Client: What is this target, and which surface does the binder face? I have two chains to start from.
Target, two leucine-rich repeats from Myroides, possibly one domain of a longer protein: MKKNILYITLIFALCFGIKTQAQNVIAYETKVSSLSASQAEQVNYLAKGVPTSIFVTEENTSEMYHGDESAVLAMNITKSTDFGKLAADFGNKLAEITIVNIVWDGQQELVLPTGLLDRMPNLKYIYIQSYSELNQSVISTRFPSLMNQLEGRTNVEVLYTTMEQPS
Starting binder, a 73-residue minibinder: YEEEFLEALKKGIYKYESPNDFFKFVQEVAKENKNVAPVLEEIIDAYADEFSPEQLDQYKKVLMKLKFLEAFQ

The two are predicted to dock like this:
């Protein structure tokens, strides 16, 4: 019965979907180690370099600093802000963003403004760093709103690193 | 001892042509020292007259990235 095989396949897909619906959350070094040298260099530039970037830090302040490229590749966030302000200040430049870098205080859930991700069709990575410990469990339990915002966005990977305090 | 780190930062500003290469050097300093961003800012400000507007923009970008990474340190 070919129809019953179809239903079993759909049930499997649903069960796998439920059990595997966790976002693609990977340690930064694990992700970079899986890439070609050229691709690893590109990700390292976006995350650890100084590309053309928008900085969203402190209160409602947003600044853009220009790198070697004209495209705004990164948004660097320590504090959530209003989407209306970002849209007003940067407009279509939001569409160029490939990575969102977050430095997290380890305490308050940082929630991206509603609608921000809809303006970022080229987004590939959300990179979360903190002096507080990060792992897949922490990302899932401390960033539930972010995980919900990423539902269905299979082209976006969440990367994380626990930063070490200098001695 | 901090005088040695300050001299290394000063040399780094003059040594590197690319903001990414300068930032890699700054990150190596920041692995050993807390709150490097205020020190870097003082050095950039002290030597601002020696830099073109383009160089200043690049160094300020490095500074802004360092401030970002040192947030909550």
């Amino acid at each position: 019965m070919k129809k019953n095989i179809l239903y079993i396949t759909l049930i499997f897909a649903l069960c796998f979907g439920i059990k595997t619906q966790a976002q693609n959350v990977i340690a930064y070094e694990t992700k970079v180690s899986s890439l070609s040298a050229s691709q690893a260099e590109q990700v390292n530039y976006l995350a650890k370099g100084v590309p053309t970037s928008i900085f969203v830090t402190e209160e409602n302040t947003s600044e853009m600093y220009h790198g070697d490229e004209s495209a705004v590749l990164a948004m660097n966030i320590t504090k959530s802000t209003d989407f209306g302000k970002l849209a007003a200040d940067f407009g279509n430049k939001l569409a160029e963003i490939t990575i969102v870098n977050i430095v997290w205080d380890g305490q308050q859930e940082l929630v991206l403004p509603t609608g921000l991700l809809d303006r970022m069709p080229n987004l590939k990575y959300i990179y979360i760093q903190s002096y507080s410990e990060l792992n897949q469990s922490v990302i899932s339990t401390r960033f539930p709103s972010l995980m919900n915002q990423l539902e269905g966005r299979t082209n976006v990977e969440v990367l994380y690193t626990t930063m070490e305090q200098p001695s | 001892y901090e005088e040695e780190f300050l001299e290394a930062l000063k040399k780094g500003i003059y040594k590197y042509e690319s903001p990414n290469d300068f930032f890699k050097f700054v990150q190596e300093v920041a692995k050993e020292n807390k709150n490097v961003a205020p020190v870097l800012e003082e050095i950039i400000d002290a030597y601002a007259d020696e830099f073109s507007p383009e160089q200043l923009d690049q160094y300020k970008k490095v500074l802004m990235k360092l401030k970002f990474l040192e947030a909550f340190q």

Consultant: Leucine-rich repeats stack into a curved scaffold that often serves protein recognition. The site here mixes greasy and polar features. Target residues Phe55, Tyr65, Ile77, Ile102, Val103 and Trp104 offer apolar or aromatic surface on strands. Around them lie the Tyr45 to Lys48 helix segment, loops at Gly49 to Pro51 and His66 to Asp68, and outlying Tyr131, Gln165 and Pro166. Every structure and binding effect we discuss is a computational prediction; none comes from an experiment.

Client: The starting design is the first parent. Its helix 4 carries Phe68 and Leu69 side by side. What does the double mutant Phe68 to Ser, Leu69 to Ser do?

Consultant: Predicted affinity decreases by a large margin, so the parent stays. In the parent, binder Phe68 packs against the target's Phe55, Asn76, Ile77, Thr78, Asn101, Ile102 and Val103, while the backbone of Leu69 hydrogen-bonds to Tyr131. The mutant yields no trustworthy placement for either serine. Serine is probably too small and polar to replace Phe68 in that greasy setting, but the pair can't be separated.

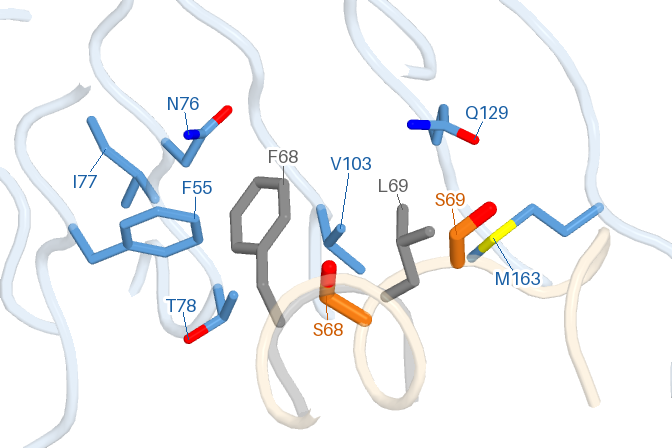
Phe68 to Ser and Leu69 to Ser, with the old side chains in gray, the new ones in orange and target residues in blue, including Phe55, Ile77 and Val103. Each close-up shows one of several predicted models, with close polar atoms joined by dashes; only those that persist from model to model count as bonds in the text.

Client: Next, Asp57 to Lys in helix 4 together with Gln73 to Tyr at the C-terminal end. How does that mutant compare?

Consultant: It comes out behind in the prediction, plainly though not drastically, and is not adopted. Parent Asp57 has no lasting target contact, and neither does Lys57. Gln73 hydrogen-bonds to the target's Tyr131, packs on Tyr131 and Pro166, and makes a backbone hydrogen bond to Gln165. Tyr73 keeps the packing, adds Gln165 to it, and loses both hydrogen bonds. That loss may contribute, but the charge reversal at position 57 could matter too.

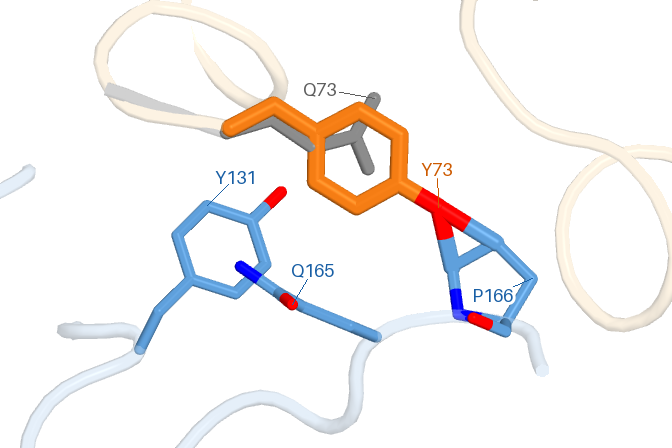
Gln73 to Tyr, beside target residues Tyr131, Gln165 and Pro166.

Client: What about keeping position 68 greasy, with Phe68 to Leu, and adding Ala71 to Lys in the loop after helix 4?

Consultant: The prediction shows essentially no change, so the parent is retained. Leu68 still packs on the target's Asn76, Thr78 and Val103 but gives up Phe55, Ile77, Asn101 and Ile102. Ala71 only grazes the target, whereas Lys71 forms a salt bridge and hydrogen bond with Glu58 and another hydrogen bond with Thr78. Elsewhere, binder Lys31 gains a backbone-to-backbone hydrogen bond with Ser167, and Lys60 packs on Tyr65. The new polar contacts may offset the smaller side chain at 68, though this pair can't prove it.

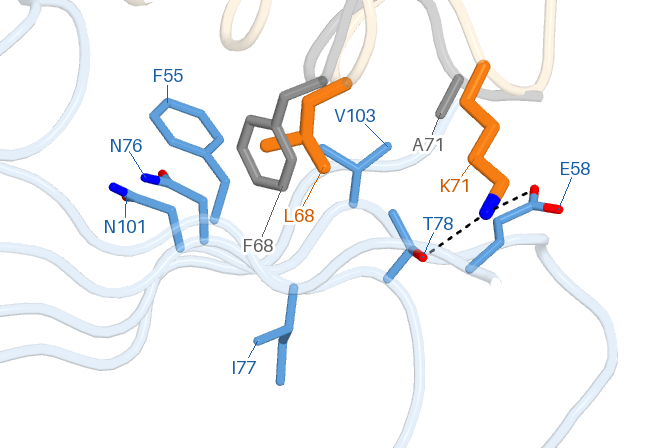
Phe68 to Leu and Ala71 to Lys, near target residues Phe55, Glu58, Ile77, Thr78 and Val103.

Client: Consider Pro19 to Ser in helix 2 with Phe72 to Ile in the C-terminal loop. Does the branched side chain serve at 72?

Consultant: This mutant is computed to be strongly unfavorable, and the parent remains in place. Phe72 packs on the target's Thr78, Val103, Trp104 and Asp105; Ile72 drops Thr78 and picks up Tyr131. Residue 19 makes only marginal contact with Val50 either way. Gln73 also loses its backbone hydrogen bond to Gln165. Losing the aromatic ring beside Trp104 may hurt, but the contacts alone don't account for so large a drop.

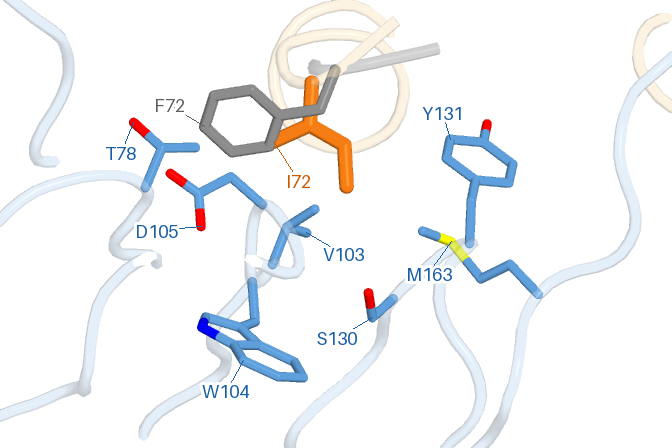
Phe72 to Ile, with target residues Thr78, Val103, Trp104, Asp105 and Tyr131.

Client: Now a single substitution in helix 4: Lys65 to Trp. There is aromatic surface nearby, so how does it fare?

Consultant: Predicted affinity decreases sharply, and the substitution is not kept. The parent's Lys65 side chain hydrogen-bonds to the target backbone at Ala47 and Gly49 while packing on Phe55. With Trp65, the model finds no reliable position for the residue. A likely reason is that tryptophan is bulkier and lacks lysine's positive charge. Since nothing else changes, the fall belongs to this substitution.

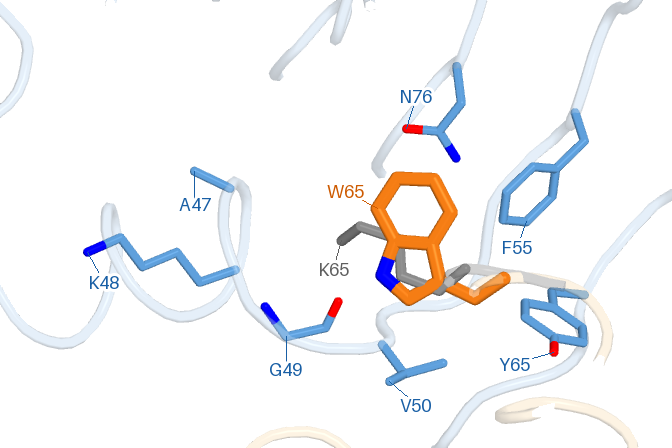
Lys65 to Trp, near target residues Ala47, Gly49, Val50, Phe55 and Tyr65.

Client: Back in the C-terminal loop, what happens with Ala71 to Glu and Phe72 to Leu together?

Consultant: The mutant lands far behind in the prediction, leaving the parent unchanged. Glu71 gains a hydrogen bond and packing with the target's Thr78, beyond what Ala71 manages. Leu72 keeps Val103, Trp104 and Asp105 but gives up Thr78. One possible penalty is a second acidic group near the target's Glu58, the residue that Lys71 could pair with. Whether Glu71 or Leu72 does more harm is unresolved.

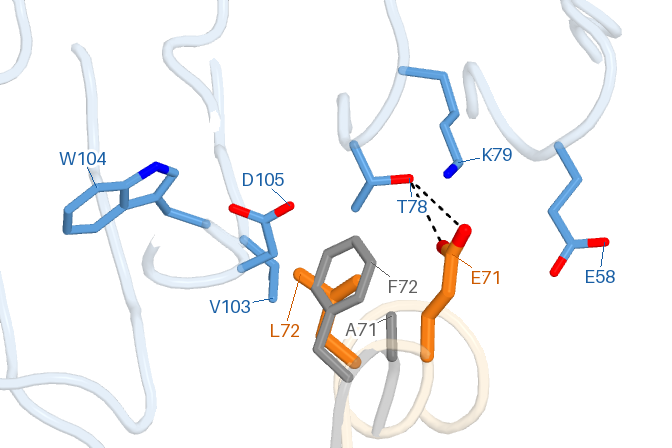
Ala71 to Glu and Phe72 to Leu, with target residues Glu58, Thr78, Val103, Trp104 and Asp105.

Client: Val62 to Thr in helix 4 is a close match in size. Does it matter?

Consultant: Yes: it is computed to be highly unfavorable, and the parent keeps its valine. That is surprising, because Val62 only skims the target's Val50. Thr62 has no dependable predicted placement. The substitution swaps a methyl group for a polar hydroxyl, but the contacts don't explain why that should cost so much.

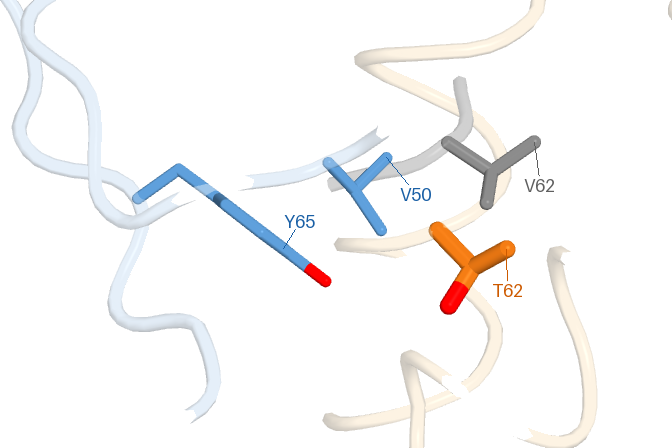
Val62 to Thr, near target residues Val50 and Tyr65.

Client: And Leu69 to Asn on its own, also in helix 4?

Consultant: Predicted affinity falls a long way, so Leu69 stays in the parent. Its one listed contact is a hydrogen bond from its backbone, not its side chain, to the target's Tyr131. The model gives Asn69 no convincing pose. Asparagine is more polar than leucine, but the interface contacts don't show why the leucine side chain matters.

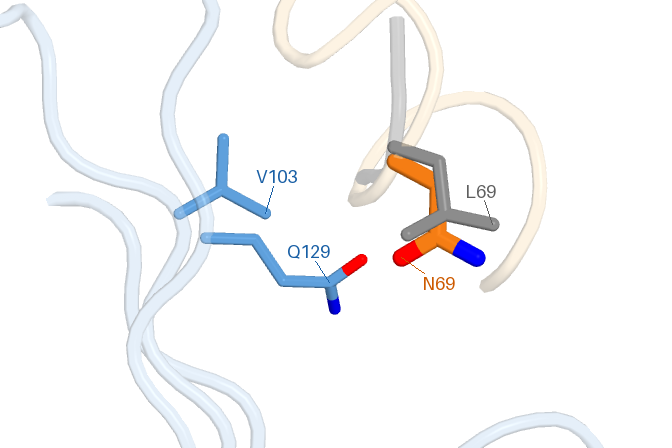
Leu69 to Asn, with the mutant laid onto the earlier design's pose near target residues Val103 and Gln129.

Client: Suppose Phe68 is cut right back to Gly, alongside Lys34 to Val in the loop following helix 2?

Consultant: This one comes out behind by a clear but not extreme margin, and the parent carries on. Gly68 is left with only marginal contact at the target's Thr78 and Val103. Val34 keeps Pro166 but not Gln165. Phe72 gains packing on Lys79, while Gln73 loses its backbone hydrogen bond to Gln165. The missing ring at 68 is a plausible main cause, though Val34 could share in it.

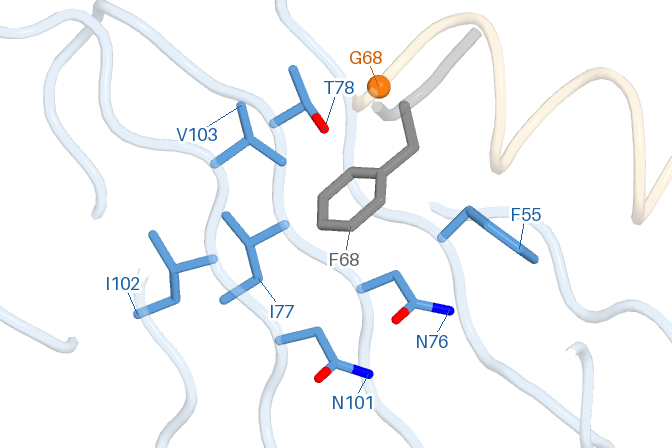
Phe68 to Gly, with target residues Phe55, Asn76, Ile77, Ile102 and Val103.

Client: What do two methionines do, Ala30 to Met in helix 2 and Lys60 to Met in helix 4?

Consultant: Predicted affinity is about level with the parent, which is kept. Ala30 just reaches the target's Pro166 and Lys60 just reaches Tyr65; neither methionine holds a steady contact. With so little touching at the outset, there is probably little to lose.

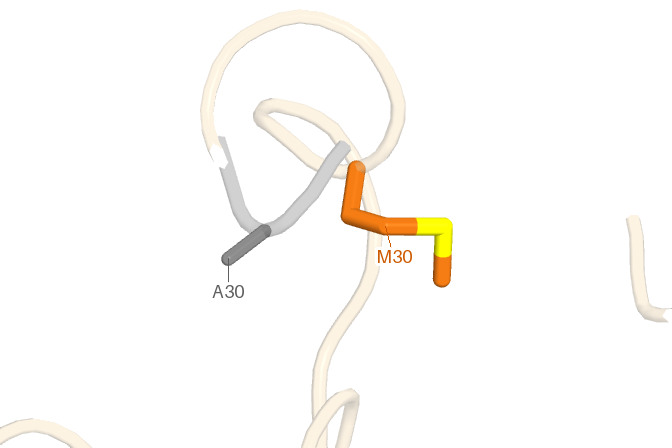
Ala30 to Met, with no target residue close enough to be drawn.

Client: Then Gln27 to Asn in helix 2, paired with Lys34 to Gln in the loop?

Consultant: The two designs are computed to be roughly equal, so nothing is carried forward. Gln27 makes slight contact with the target's Lys48, and Asn27 makes none that lasts. Gln34 retains packing on Pro166 but not Gln165. Gln73 loses both its hydrogen bond to Tyr131 and its backbone one to Gln165. Those polar links at the edge therefore seem to add little here, unless something unseen compensates.

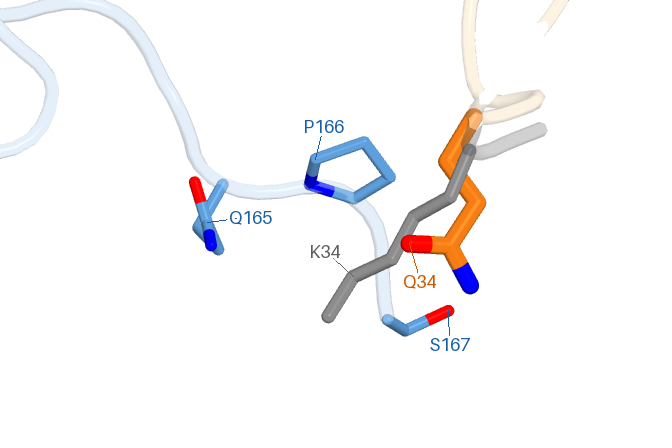
Lys34 to Gln, near target residues Gln165, Pro166 and Ser167.

Client: Try Pro19 to Gly in helix 2 with Lys65 to Pro in helix 4.

Consultant: That mutant is predicted to bind far more weakly, and the parent holds. Neither new residue gets a believable placement. Pro19 has only a glancing contact with the target's Val50, whereas Lys65 supplies the hydrogen bonds to the backbone of Ala47 and Gly49. Proline, like tryptophan at this position, lacks the positive charge, which is a reasonable suspect, though Gly19 changes at the same time.

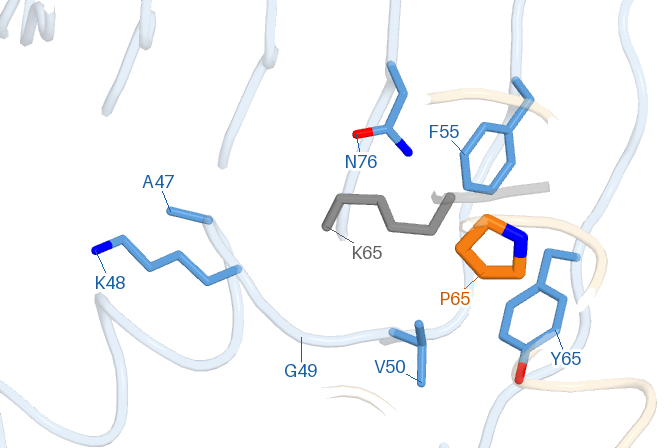
Lys65 to Pro, near target residues Ala47, Gly49, Val50 and Phe55.

Client: Here is a subtler change at 68: Phe68 to Tyr, with Gln73 to Phe. Does the extra hydroxyl find a use?

Consultant: It finds partners, yet the mutant comes out far behind in the prediction and is set aside. Tyr68 keeps most of the packing, losing only Ile102, and hydrogen-bonds to the target backbone at Asn101, Ile102 and Val103. Phe73 still packs on Tyr131 and Pro166 but loses both of Gln73's hydrogen bonds. Placing a polar hydroxyl in greasy surroundings may cost more than its new bonds return; Phe73 may also contribute.

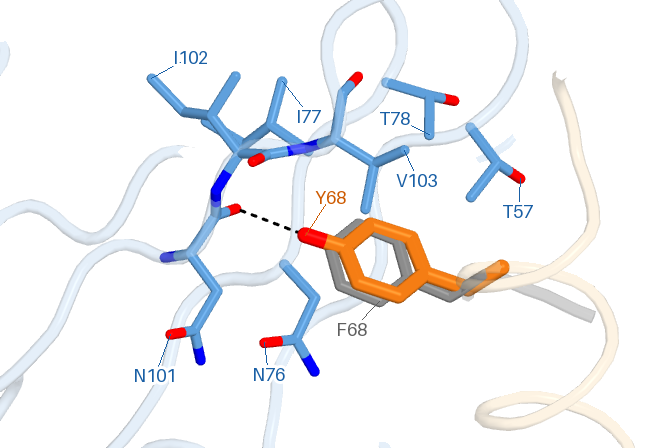
Phe68 to Tyr, with target residues Asn76, Ile77, Asn101, Ile102 and Val103.

Client: What of Phe23 to Gly in helix 2 with Val62 to Leu in helix 4?

Consultant: Predicted affinity drops heavily, and the parent stands. Phe23 packs on the target's Lys48, Gly49 and Val50; Gly23 has no side chain to do so. Leu62 makes no steady contact, and binder Lys61 loses its packing on His66. The lost aromatic surface at 23 is a likely contributor, but Leu62 can't be cleared.

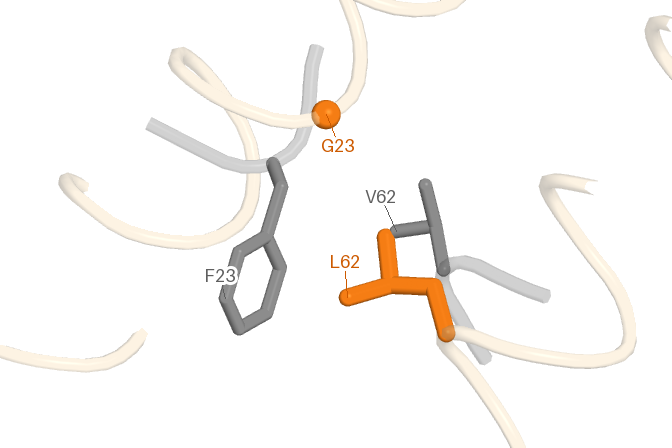
Phe23 to Gly and Val62 to Leu, with the old binder laid onto the new pose and no target residue close enough to be drawn.

Client: Lys11 to Glu in helix 1, with Asn20 to Gln in helix 2?

Consultant: Predicted affinity increases, and this mutant becomes the new parent. Gln20 preserves Asn20's packing on the target's Tyr45 and its side-chain hydrogen bond to the backbone of Val50, then adds packing on Val50. The longer side chain plausibly helps by covering more surface. Residue 11 has no steady target contact before or after, but its share of the gain remains untested.

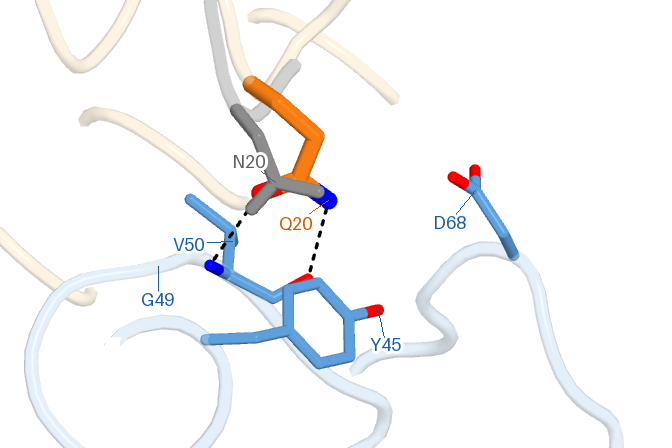
Asn20 to Gln, near target residues Tyr45, Gly49, Val50 and Asp68.

Client: From that new parent, what does Lys61 to Leu in helix 4 do? It removes a charge.

Consultant: The substitution is computed to be favorable, so the parent changes again, now carrying Glu11, Gln20 and Leu61. Lys61 packs on the target's Val50, Tyr65 and His66 and hydrogen-bonds to the backbone of His66. Leu61 gives up His66 and gains Phe55, keeping Val50 and Tyr65. A greasy side chain probably suits that apolar cluster better. Around it, Pro19 packs on Asp68, Gln20 hydrogen-bonds to Asp68 and Asp57 packs on Tyr65, while Lys34 loses Gln165 and Pro166.

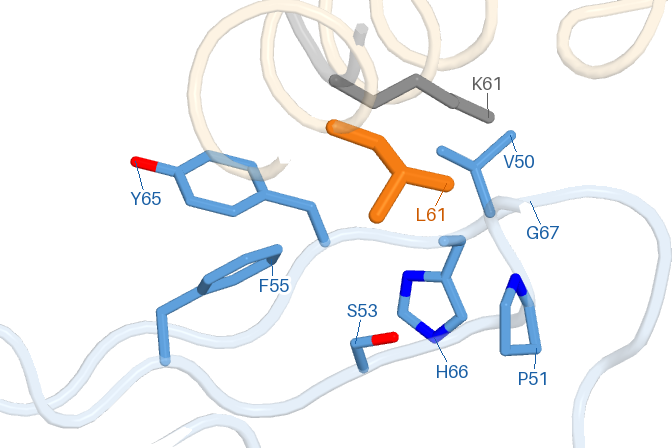
Lys61 to Leu, with target residues Val50, Phe55, Tyr65 and His66.

Client: On this latest parent, how about Lys34 to Arg in the loop and Pro38 to Glu in helix 3?

Consultant: The prediction is practically flat, and neither substitution is retained. Lys34 now makes only slight contact with the target's Ser167, and Arg34 does the same with its charge unchanged. Residue 38 has no steady contact in either form. Little changes at the interface, which fits the result.

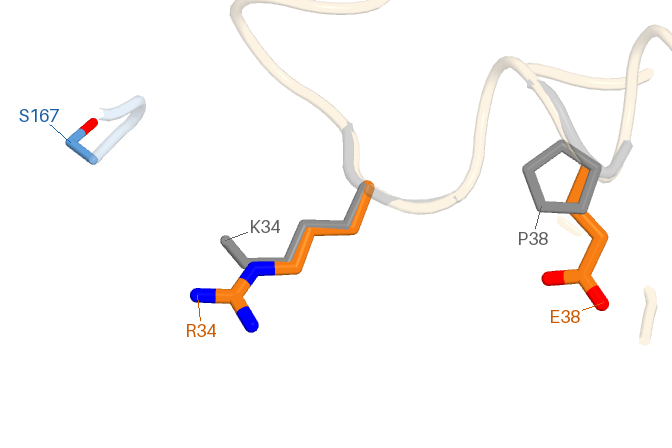
Lys34 to Arg and Pro38 to Glu, with target residue Ser167.

Client: So which design ends up best?

Consultant: The parent with Lys11 to Glu, Asn20 to Gln and Lys61 to Leu. Its predicted affinity is far ahead of the starting design's, and its modelled interface is confident.
Final binder: YEEEFLEALKEGIYKYESPQDFFKFVQEVAKENKNVAPVLEEIIDAYADEFSPEQLDQYKLVLMKLKFLEAFQ

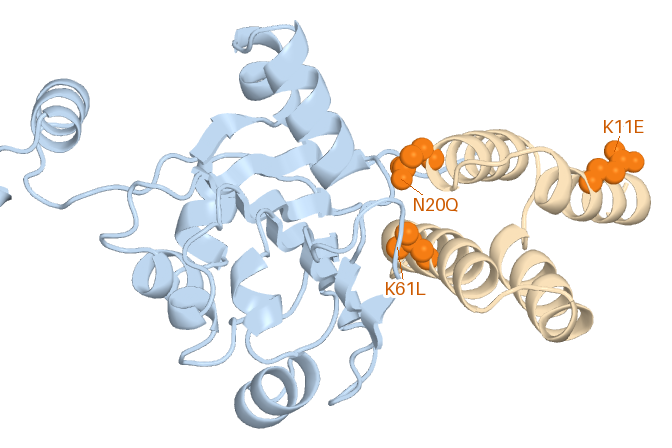
The whole final complex, with the target in pale blue, the binder in pale orange and the side chains that differ from the start as orange spheres.

Client: What does this target want from a binder?

Consultant: The predictions favor a greasy core framed by a few well-placed polar groups. At 68, phenylalanine fills the patch around the target's Phe55, Ile77, Ile102 and Val103. Leucine holds level only alongside Lys71, while serine, glycine and tyrosine all fall behind in paired mutants. Phenylalanine also looks best at 72, beside Val103 and Trp104, and at 23, against Val50, though those tests are paired too. Leucine at 61 is the clearest gain, since it is tested alone against Val50, Phe55 and Tyr65.

Among polar positions, keep lysine at 65 for the backbone of Ala47 and Gly49; tryptophan alone is enough to undo it. Glutamine at 20 reaches Tyr45, Val50 and Asp68, though its benefit arrives together with Glu11. Glutamine at 73 is the safer choice over tyrosine or phenylalanine, even if its hydrogen bonds seem dispensable.

Avoid polar replacements at Val62 and Leu69: threonine and asparagine each cost a great deal alone, for reasons the contacts don't reveal. Be wary of an acid at 71, near the target's Glu58. Positions 27, 30, 34, 38 and 60 tolerate at least some changes, so they offer freedom more than predicted affinity.